Designing a Three-Helix Minibinder against a Yersinia Tail Fiber Assembly Protein

The target is a putative tail fiber assembly protein from Yersinia, shown here as a sequence that may be only one domain of it. The binder is a minibinder of 74 residues, folded as three helices. Every structure and every binding effect described below is computed; none has been measured.

Target sequence: MTTYIYSAKNNAFFPVDYLDDYSHWDLSDAVEVSDGVAMEFMGGAPIGKVRAAGVDGHPCWTDKPPALPLSDDELASLARQYRDAFIVATDNMMVSDYSIDDIPLTSTQRTELTVTRAAYRSWPTLAGWPLIELPVIGESDKSRWLLIEAVNNGYVVPEWPPEFR
Starting binder sequence: SEKILVDELFELIEKGNKLIGQGDDMDSGRLLDVFTQHNMLLKEFEKKYGDDKKLKKKFRKNLRRFEKVVERHR

Computed backbone of the complex, before any changes:
Amino acid sequence: MTTYIYSAKNNAFFPVDYLDDYSHWDLSDAVEVSDGVAMEFMGGAPIGKVRAAGVDGHPCWTDKPPALPLSDDELASLARQYRDAFIVATDNMMVSDYSIDDIPLTSTQRTELTVTRAAYRSWPTLAGWPLIELPVIGESDKSRWLLIEAVNNGYVVPEWPPEFR
Amino acid sequence: SEKILVDELFELIEKGNKLIGQGDDMDSGRLLDVFTQHNMLLKEFEKKYGDDKKLKKKFRKNLRRFEKVVERHR
């Protein structure tokens, strides 16, 4: 059972038992919160709400601001950037002697890699693009190995497509 | 079990990566919450399953990555 303090300046919770890990943060404004408050506000937000600092220095739910509209050209540019990020993060895996912890990729893994990269490359040709979901990363075992390795190479899983206005 | 902790750590990694993917609109407080949960679960993993040095190294690397992103977004 972990006790938290809430910092309005940072709009975040900090665990009391591990505050030494946060010595470079300014927590002078932090307040103690009950376990119920921490559970509620560290958990999922109610629909249409986002967590914010209340005037009393405690967390509150406030209305989510509307997203700024993006042009069709801006959406297409962002979608291409997200596609390219996966390709770039997995480029080094395409060399024939690539290995993870000194174990070469299996033929199944190499097929998952090439199929997934092909899906990303063809993604812009699909109906509804750019406002469709990115291709699933890998097909077997929920593809944890490919996602994990891409993340280790710097891949950032985007939130795409953007939420409606 | 080790599998449960490992699965929870990977779920946190996915959650944090989704937040980072929001770009300039990223909610840094939420990513800091994810960093905190990741840090605490990693301490538990190290305490119970510290002999798994390869996974430990991977989780530590990701924890530092999340920390750097939060610091850049402050």

In the starting design, helix 1 of the binder lies along the target's Arg144 and Ile148 and reaches the loop at Val156, Val157 and Glu159. Helix 2 crosses the strand from Ala12 to Pro15: binder Leu32 packs on Ala12, Phe14 and Trp25, while binder Asp33 pairs with target Arg51 and hydrogen-bonds to the backbone of Phe13. Helix 3 touches the edge, near Asp101, His24 and Trp25. Each step below applies substitutions to the running best, the strongest predicted design so far, and a variant replaces it only if it is predicted to bind better.

Step 1 places proline in place of Thr36 and histidine in place of Met40. Against the target: strongly unfavorable, by prediction, so the starting design remains the running best. Both residues lie in helix 2. Thr36 packs on the target's Pro15 and hydrogen-bonds to Tyr22; Met40 packs on Thr2, Pro15 and Tyr18. The model finds no reliable placement for the variant, so no new contacts can be read. Proline tends to disrupt a helix, which may be the cause.

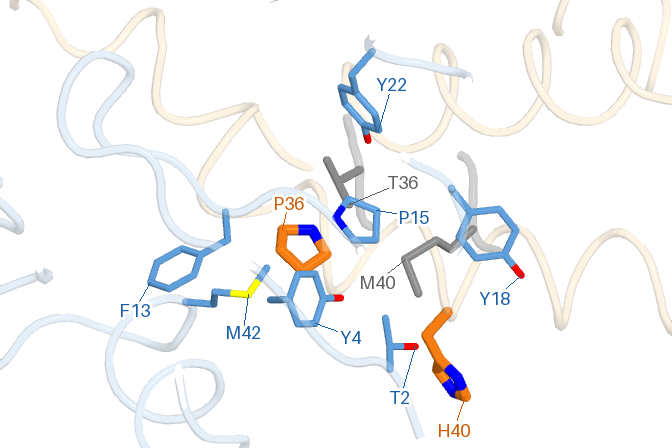
Proline 36 and histidine 40 (orange) laid over the earlier threonine and methionine (gray), with target residues including Pro15, Tyr18 and Tyr22 in blue. The close-ups each come from a single predicted structure, whose polar contacts are dashed; the description keeps to bonds found in a majority of the models.

Step 2: per the model, tyrosine in place of Ile20 and histidine in place of Arg30 probably impair recognition of the target, and the running best is unchanged. Tyr20, in helix 1, still packs on target Val156. In helix 2, Arg30 had hydrogen-bonded to the backbone of Phe41, Met42 and Gly43; His30 instead packs on Arg51. Binder Lys15 gains a bond to the backbone of Met42, but Thr36 gives up Tyr22 for the backbone of Phe13. The loss of Arg30's bonds plausibly weighs most, though the pair is not separated.

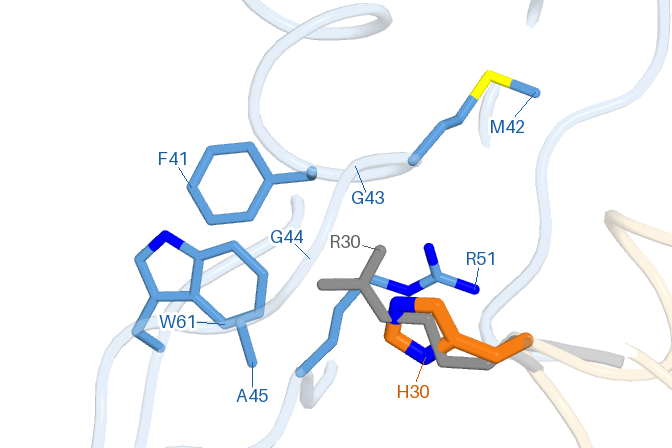
Histidine in place of Arg30, near target residues Phe41, Met42, Gly43 and Arg51.

Step 3 evaluates asparagine in place of Gly21 and alanine in place of Arg74. This binder is predicted to bind about as strongly as the running best, which is kept. Gly21, at the end of helix 1, only grazes the target's 156 to 159 loop, and Asn21 does little more than brush Val156. At the binder's last residue, Arg74 had packed on Trp25, a contact Ala74 does not hold. Binder Asn17 now also packs on Val156, which may help balance the loss.

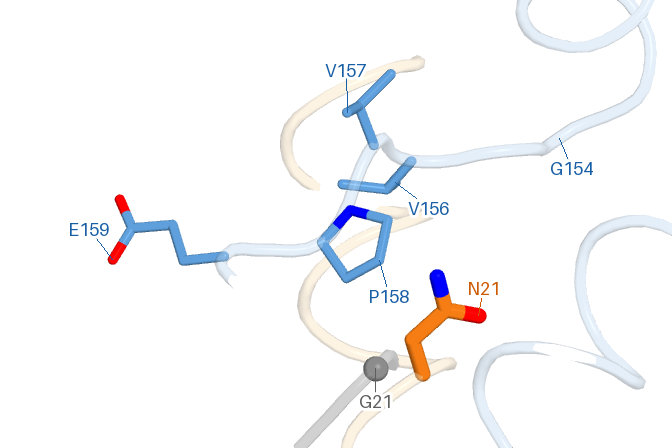
Asparagine in place of Gly21, beside target residues Val156, Val157, Pro158 and Glu159.

Step 4 sets tryptophan in place of Asp7, valine in place of Gly21 and tyrosine in place of Asn39 against the running best: predicted worse, and not carried forward. Asp7 had a salt bridge with target Arg144; Trp7 only packs on it. Val21 gains packing on Tyr82 and Pro158, and Tyr39 keeps the hydrogen bond to Asp21 while packing on it and Tyr18. However, binder Lys43 loses its salt bridge with that same Asp21. Two lost charge pairs may outweigh the added packing.

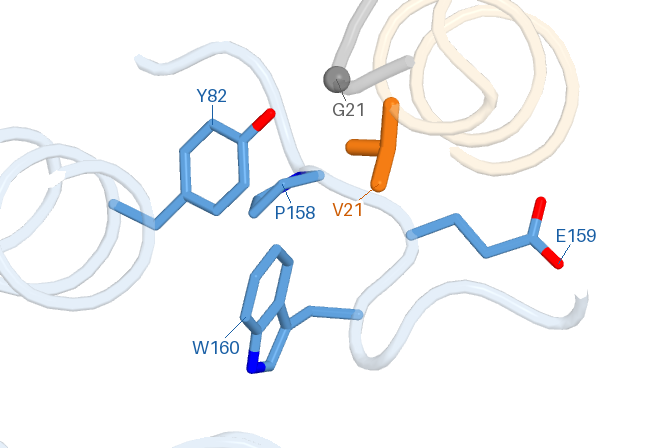
Valine in place of Gly21, with the old binder laid onto the new pose, near target residues Tyr82, Pro158 and Glu159.

Step 5 combines tryptophan in place of Asp33, tyrosine in place of Phe35 and valine in place of Arg74. Against the target: strongly unfavorable, by prediction, and the running best stands. Asp33 had bonded to the backbone of Phe13 and paired with Arg51, Phe35 had packed on Tyr22, and Arg74 on Trp25. The variant has no dependable pose. Tryptophan carries no charge to pair with Arg51, a likely part of the problem, but three changes came together.

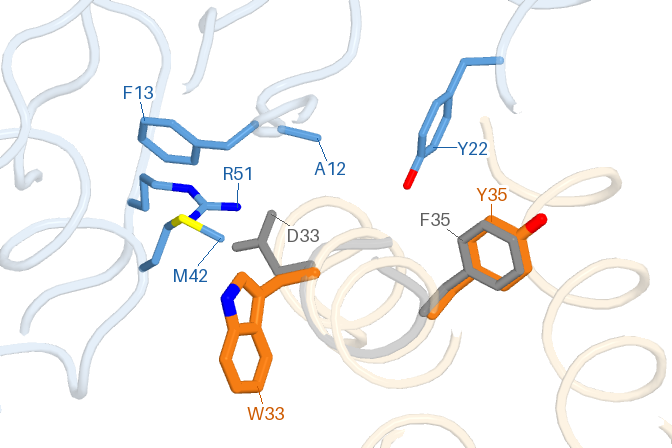
Tryptophan 33 and tyrosine 35 laid onto the earlier design's pose, with target residues Phe13, Tyr22, Met42 and Arg51.

Step 6: per the model, isoleucine in place of Phe10 and valine in place of Thr36 probably enhance recognition of the target, and this variant becomes the running best. Ile10 packs on the same Arg144 and Ile148 as Phe10 did. Val36 gives up Thr36's hydrogen bond to Tyr22 but packs on Phe14, Pro15 and Tyr22. Binder Asn39 picks up a bond to Tyr22. A nonpolar side chain plausibly suits this largely nonpolar patch, though the share owed to Ile10 is unknown.

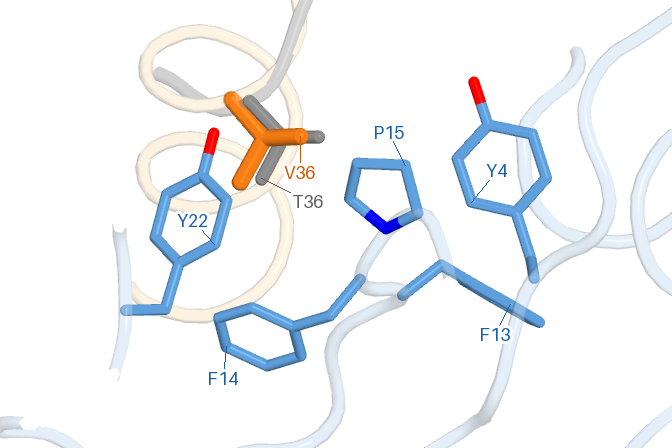
Valine in place of Thr36, near target residues Phe14, Pro15 and Tyr22.

Step 7 evaluates asparagine in place of Asp33 and methionine in place of Gln37. This binder is predicted to bind far more weakly than the running best, which is retained. Asn33 keeps the bond to the backbone of Phe13 and packs on Ala12 and Phe13, but a hydrogen bond to Arg51 replaces the salt bridge. Met37 packs on Met42, which Gln37 had only grazed. Elsewhere, Arg30 loses its bond to the backbone of Met42. The missing negative charge at position 33 is a reasonable suspect.

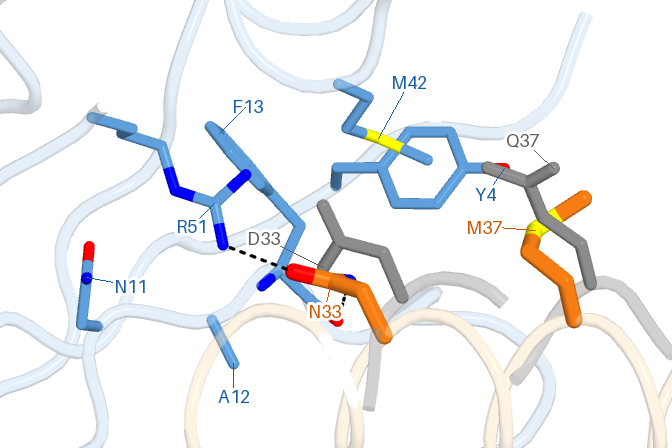
Asparagine in place of Asp33 and methionine in place of Gln37, with target residues Ala12, Phe13, Met42 and Arg51.

Step 8 sets isoleucine in place of Gly21 and valine in place of Asp33 against the running best: predicted much worse, and set aside. Gly21 has only glancing contact with the target, whereas Asp33 holds both the Phe13 backbone and Arg51. The variant cannot be placed with confidence. Valine can make neither of Asp33's side-chain interactions, which may explain much of the loss, although Ile21 is not ruled out.

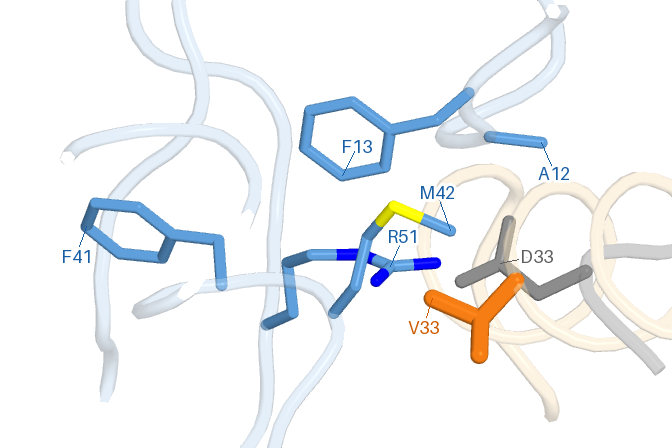
Valine in place of Asp33, laid onto the earlier design's pose, with target residues Phe13, Met42 and Arg51.

Step 9 brings lysine in place of Glu2, glutamine in place of Asn17 and phenylalanine in place of Lys58. Against the target: favorable, by prediction, and all three are carried forward. Residue 2 touches nothing before or after. Gln17, longer than asparagine, packs on Val156 as well as Val157 and bonds to the backbone of Val157. In helix 3, Phe58 trades Lys58's salt bridge with Glu149 for packing on Ile148, Val151 and Asn152. Binder Lys54 also gains a salt bridge with Asp101. The added reach and nonpolar surface probably help, in unknown proportion.

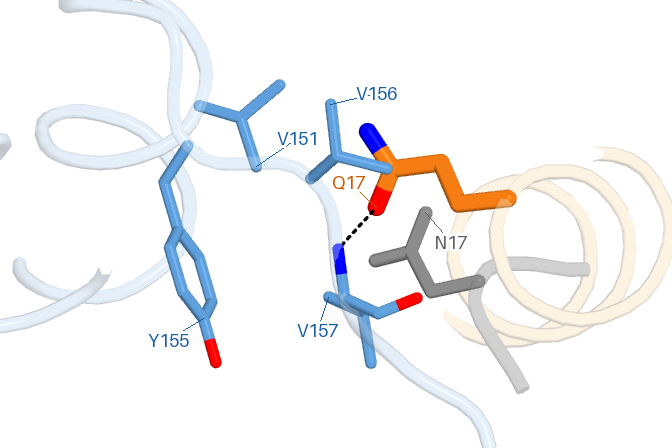
Glutamine in place of Asn17, near target residues Val151, Tyr155, Val156 and Val157.

Step 10: per the model, arginine in place of Gln22 and aspartate in place of Glu71 probably leave recognition of the target about as it was, and the running best is kept. Arg22 turns a hydrogen bond with Glu159 into a salt bridge. In helix 3, the shorter Asp71 loses Glu71's hydrogen bond to His24 and merely skims His24 and Trp25. Gain and loss may roughly cancel.

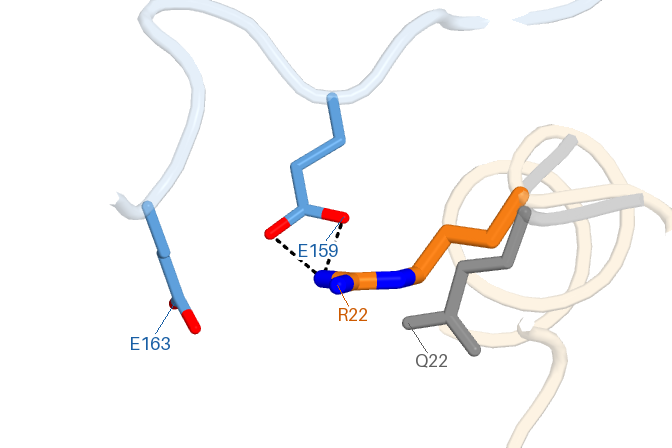
Arginine in place of Gln22, near target residues Glu159 and Glu163.

Step 11 evaluates aspartate in place of Glu11 and glutamine in place of Lys43. This binder is predicted to bind more strongly than the running best and takes its place. Glu11 had no steady contact, while Asp11 forms a salt bridge with Arg144. Gln43 still packs on Tyr18 but holds Asp21 by a hydrogen bond rather than a salt bridge. Binder Phe35 drops its packing on Tyr22. The new charge pair at Arg144 is the likelier source of the gain.

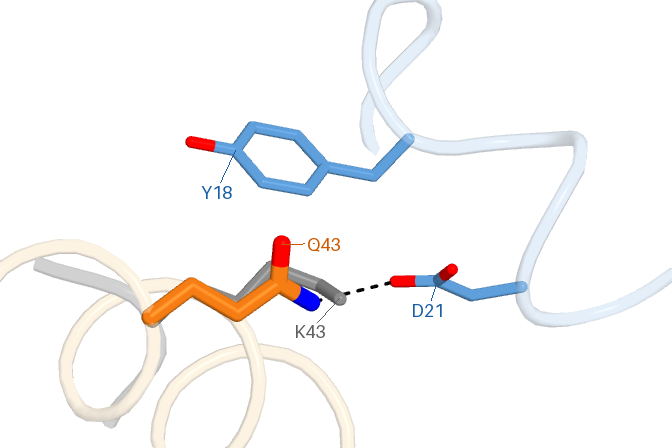
Glutamine in place of Lys43, near target residues Tyr18 and Asp21.

Step 12 sets glycine in place of Arg30, proline in place of Asp33 and isoleucine in place of Val36 against the running best: predicted much worse, and not adopted. Arg30 reaches the backbone of Phe41, Met42 and Gly43, Asp33 holds Arg51 and the Phe13 backbone, and Val36 packs on Phe14, Pro15 and Tyr22. The model offers no trustworthy pose. Glycine and proline both remove polar side chains and tend to unsettle helices, so they are the likelier culprits; Ile36 cannot be judged here.

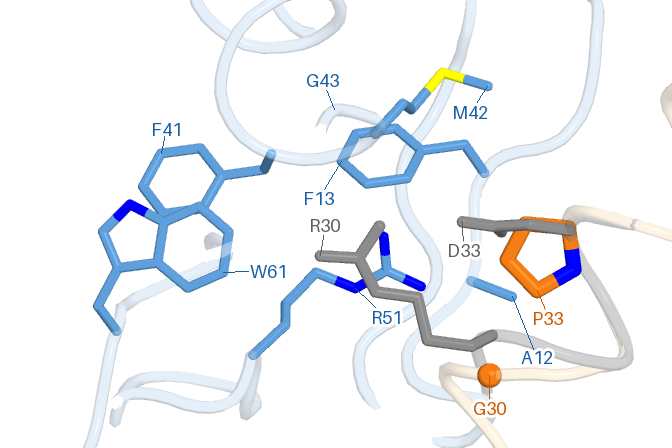
Glycine 30 and proline 33 laid onto the earlier design's pose, with target residues Phe13, Phe41, Met42, Gly43 and Arg51.

Step 13 tests asparagine in place of Asp7 and arginine in place of Asp11. Against the target: unfavorable, by prediction, so the running best stays. Residue 7 grazes Arg144 both before and after. Arg11 loses the salt bridge that Asp11 made with Arg144, presumably because the two positive charges repel. Phe35 regains its packing on Tyr22, evidently without making up the difference.

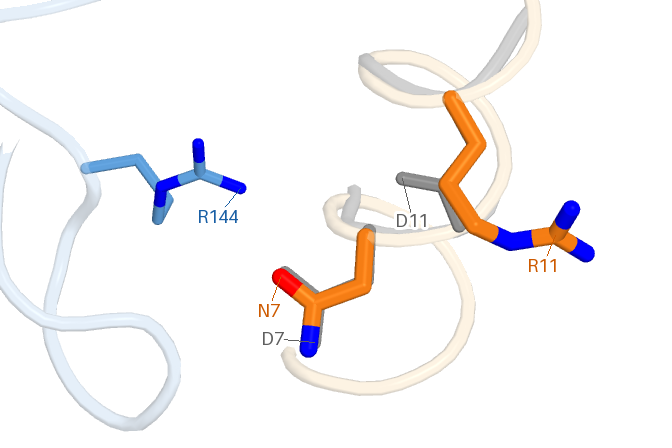
Asparagine in place of Asp7 and arginine in place of Asp11, facing target residue Arg144.

Step 14: per the model, valine in place of Gln37 and leucine in place of Phe58 probably impair recognition of the target severely, and neither is kept. Gln37 packs on Met42, and Phe58 on Ile148, Val151 and Asn152. The variant has no settled pose. Leucine is nonpolar but lacks the aromatic ring; whether that or Val37 does the damage cannot be told.

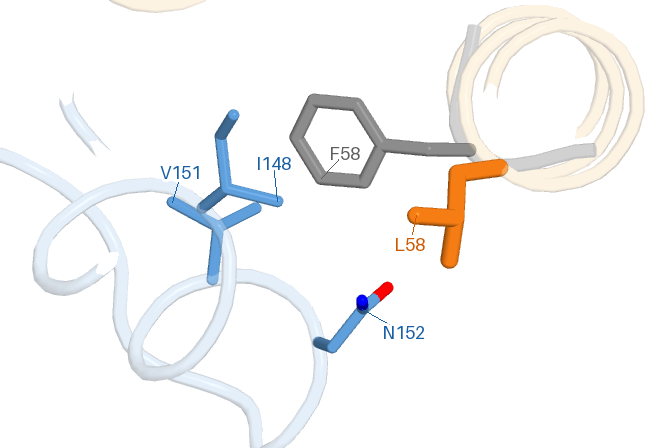
Leucine in place of Phe58, laid onto the earlier design's pose, with target residues Ile148, Val151 and Asn152.

Step 15 evaluates valine in place of Asn39, methionine in place of Lys54 and glutamine in place of Glu71. This binder is predicted to bind far more weakly than the running best, which is unchanged. Asn39 hydrogen-bonds to Asp21 and Tyr22, Lys54 pairs with Asp101, and Glu71 bonds to His24. No clear pose emerges for the variant. Valine and methionine cannot replace those polar and charged interactions, a probable reason for the drop.

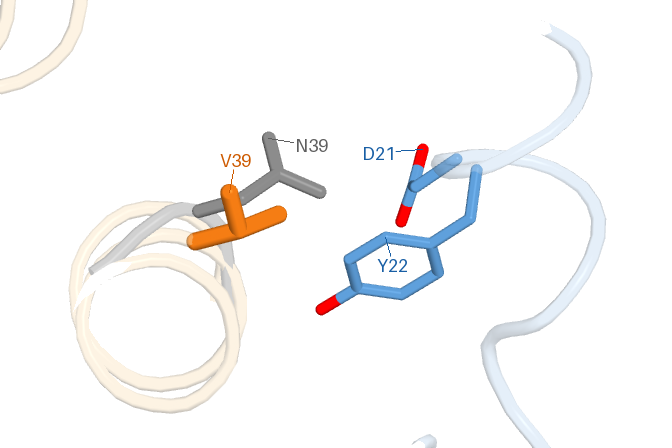
Valine in place of Asn39, near target residues Asp21 and Tyr22.

Step 16 sets serine in place of Asp27 and aspartate in place of Gly29 against the running best: predicted much worse, and rejected. Asp27, in the loop before helix 2, hardly meets Val50, and Ser27 meets nothing. Gly29 bonds to Arg51 through its own backbone; Asp29 loses that bond and engages Asn11 instead. Small packing gains appear at Gln17, Gln22 and Met26. The lost Arg51 bond may contribute, but the contacts do not account for so large a drop.

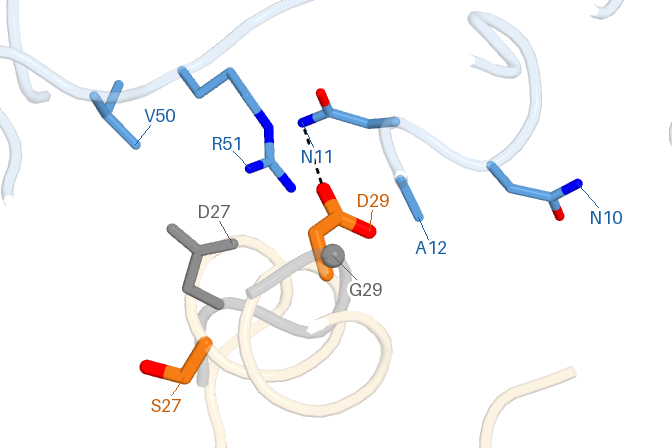
Serine in place of Asp27 and aspartate in place of Gly29, near target residues Asn11, Val50 and Arg51.

Step 17 introduces valine in place of Ile10, histidine in place of Gln22 and tyrosine in place of Phe58. Against the target: unfavorable, by prediction, and the running best stands. Val10 and His22 keep their predecessors' partners. Tyr58 retains Ile148 and Asn152 but loses Val151, and Gln17 loses its bonds to the backbone of Tyr155 and Val157. New contacts from Lys57 and Lys61 do not compensate. The more polar tyrosine may suit this spot less well, though the three changes are not separated.

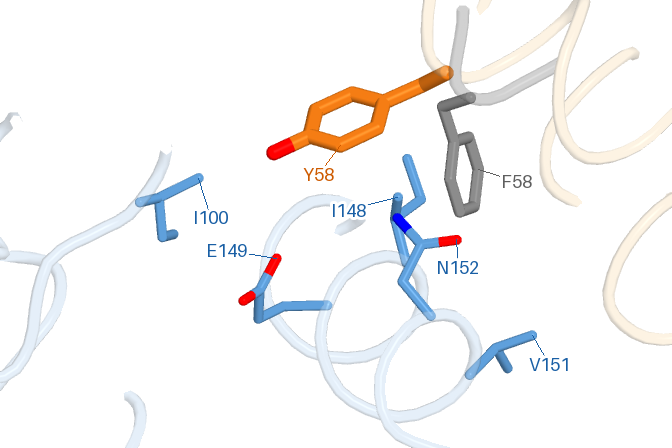
Tyrosine in place of Phe58, near target residues Ile148, Val151 and Asn152.

The overall best is therefore the design from step 11, predicted to bind far more strongly than the starting one. It carries Lys2, Ile10, Asp11, Gln17, Val36, Gln43 and Phe58.

Final binder sequence: SKKILVDELIDLIEKGQKLIGQGDDMDSGRLLDVFVQHNMLLQEFEKKYGDDKKLKKFFRKNLRRFEKVVERHR

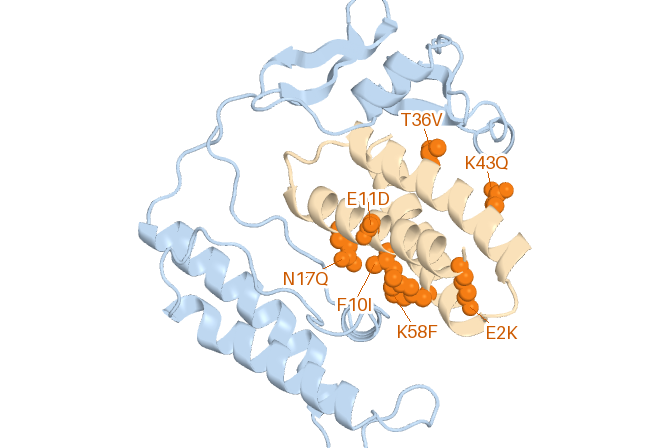
The whole final complex, target in pale blue and binder in pale orange, with the side chains that differ from the start shown as orange spheres.

What does this target want from a binder? The predictions favor a negative charge at position 33, facing Arg51 and the Phe13 backbone: tryptophan, asparagine, valine and proline all fare far worse there, though always alongside other changes. They favor keeping Arg30, which reaches the backbone of Phe41 to Gly43, and Gly29, whose backbone meets Arg51. Position 36 appears to want a compact nonpolar side chain against Phe14, Pro15 and Tyr22, and position 39 a polar one for Asp21 and Tyr22.

On helix 1, aspartate at position 11 suits Arg144 and arginine does not, while glutamine at position 17 serves the Val156 and Val157 loop. On helix 3, phenylalanine at position 58 is favored over leucine and tyrosine beside Ile148 and Val151, and Lys54 suits Asp101, all with the doubt that combined substitutions leave. Positions 22 and 71 seem more forgiving, since arginine and aspartate there together change little. The things to avoid are proline within helix 2, positive charge added beside Arg144, and the loss of polar groups that hold Arg51 or Asp21.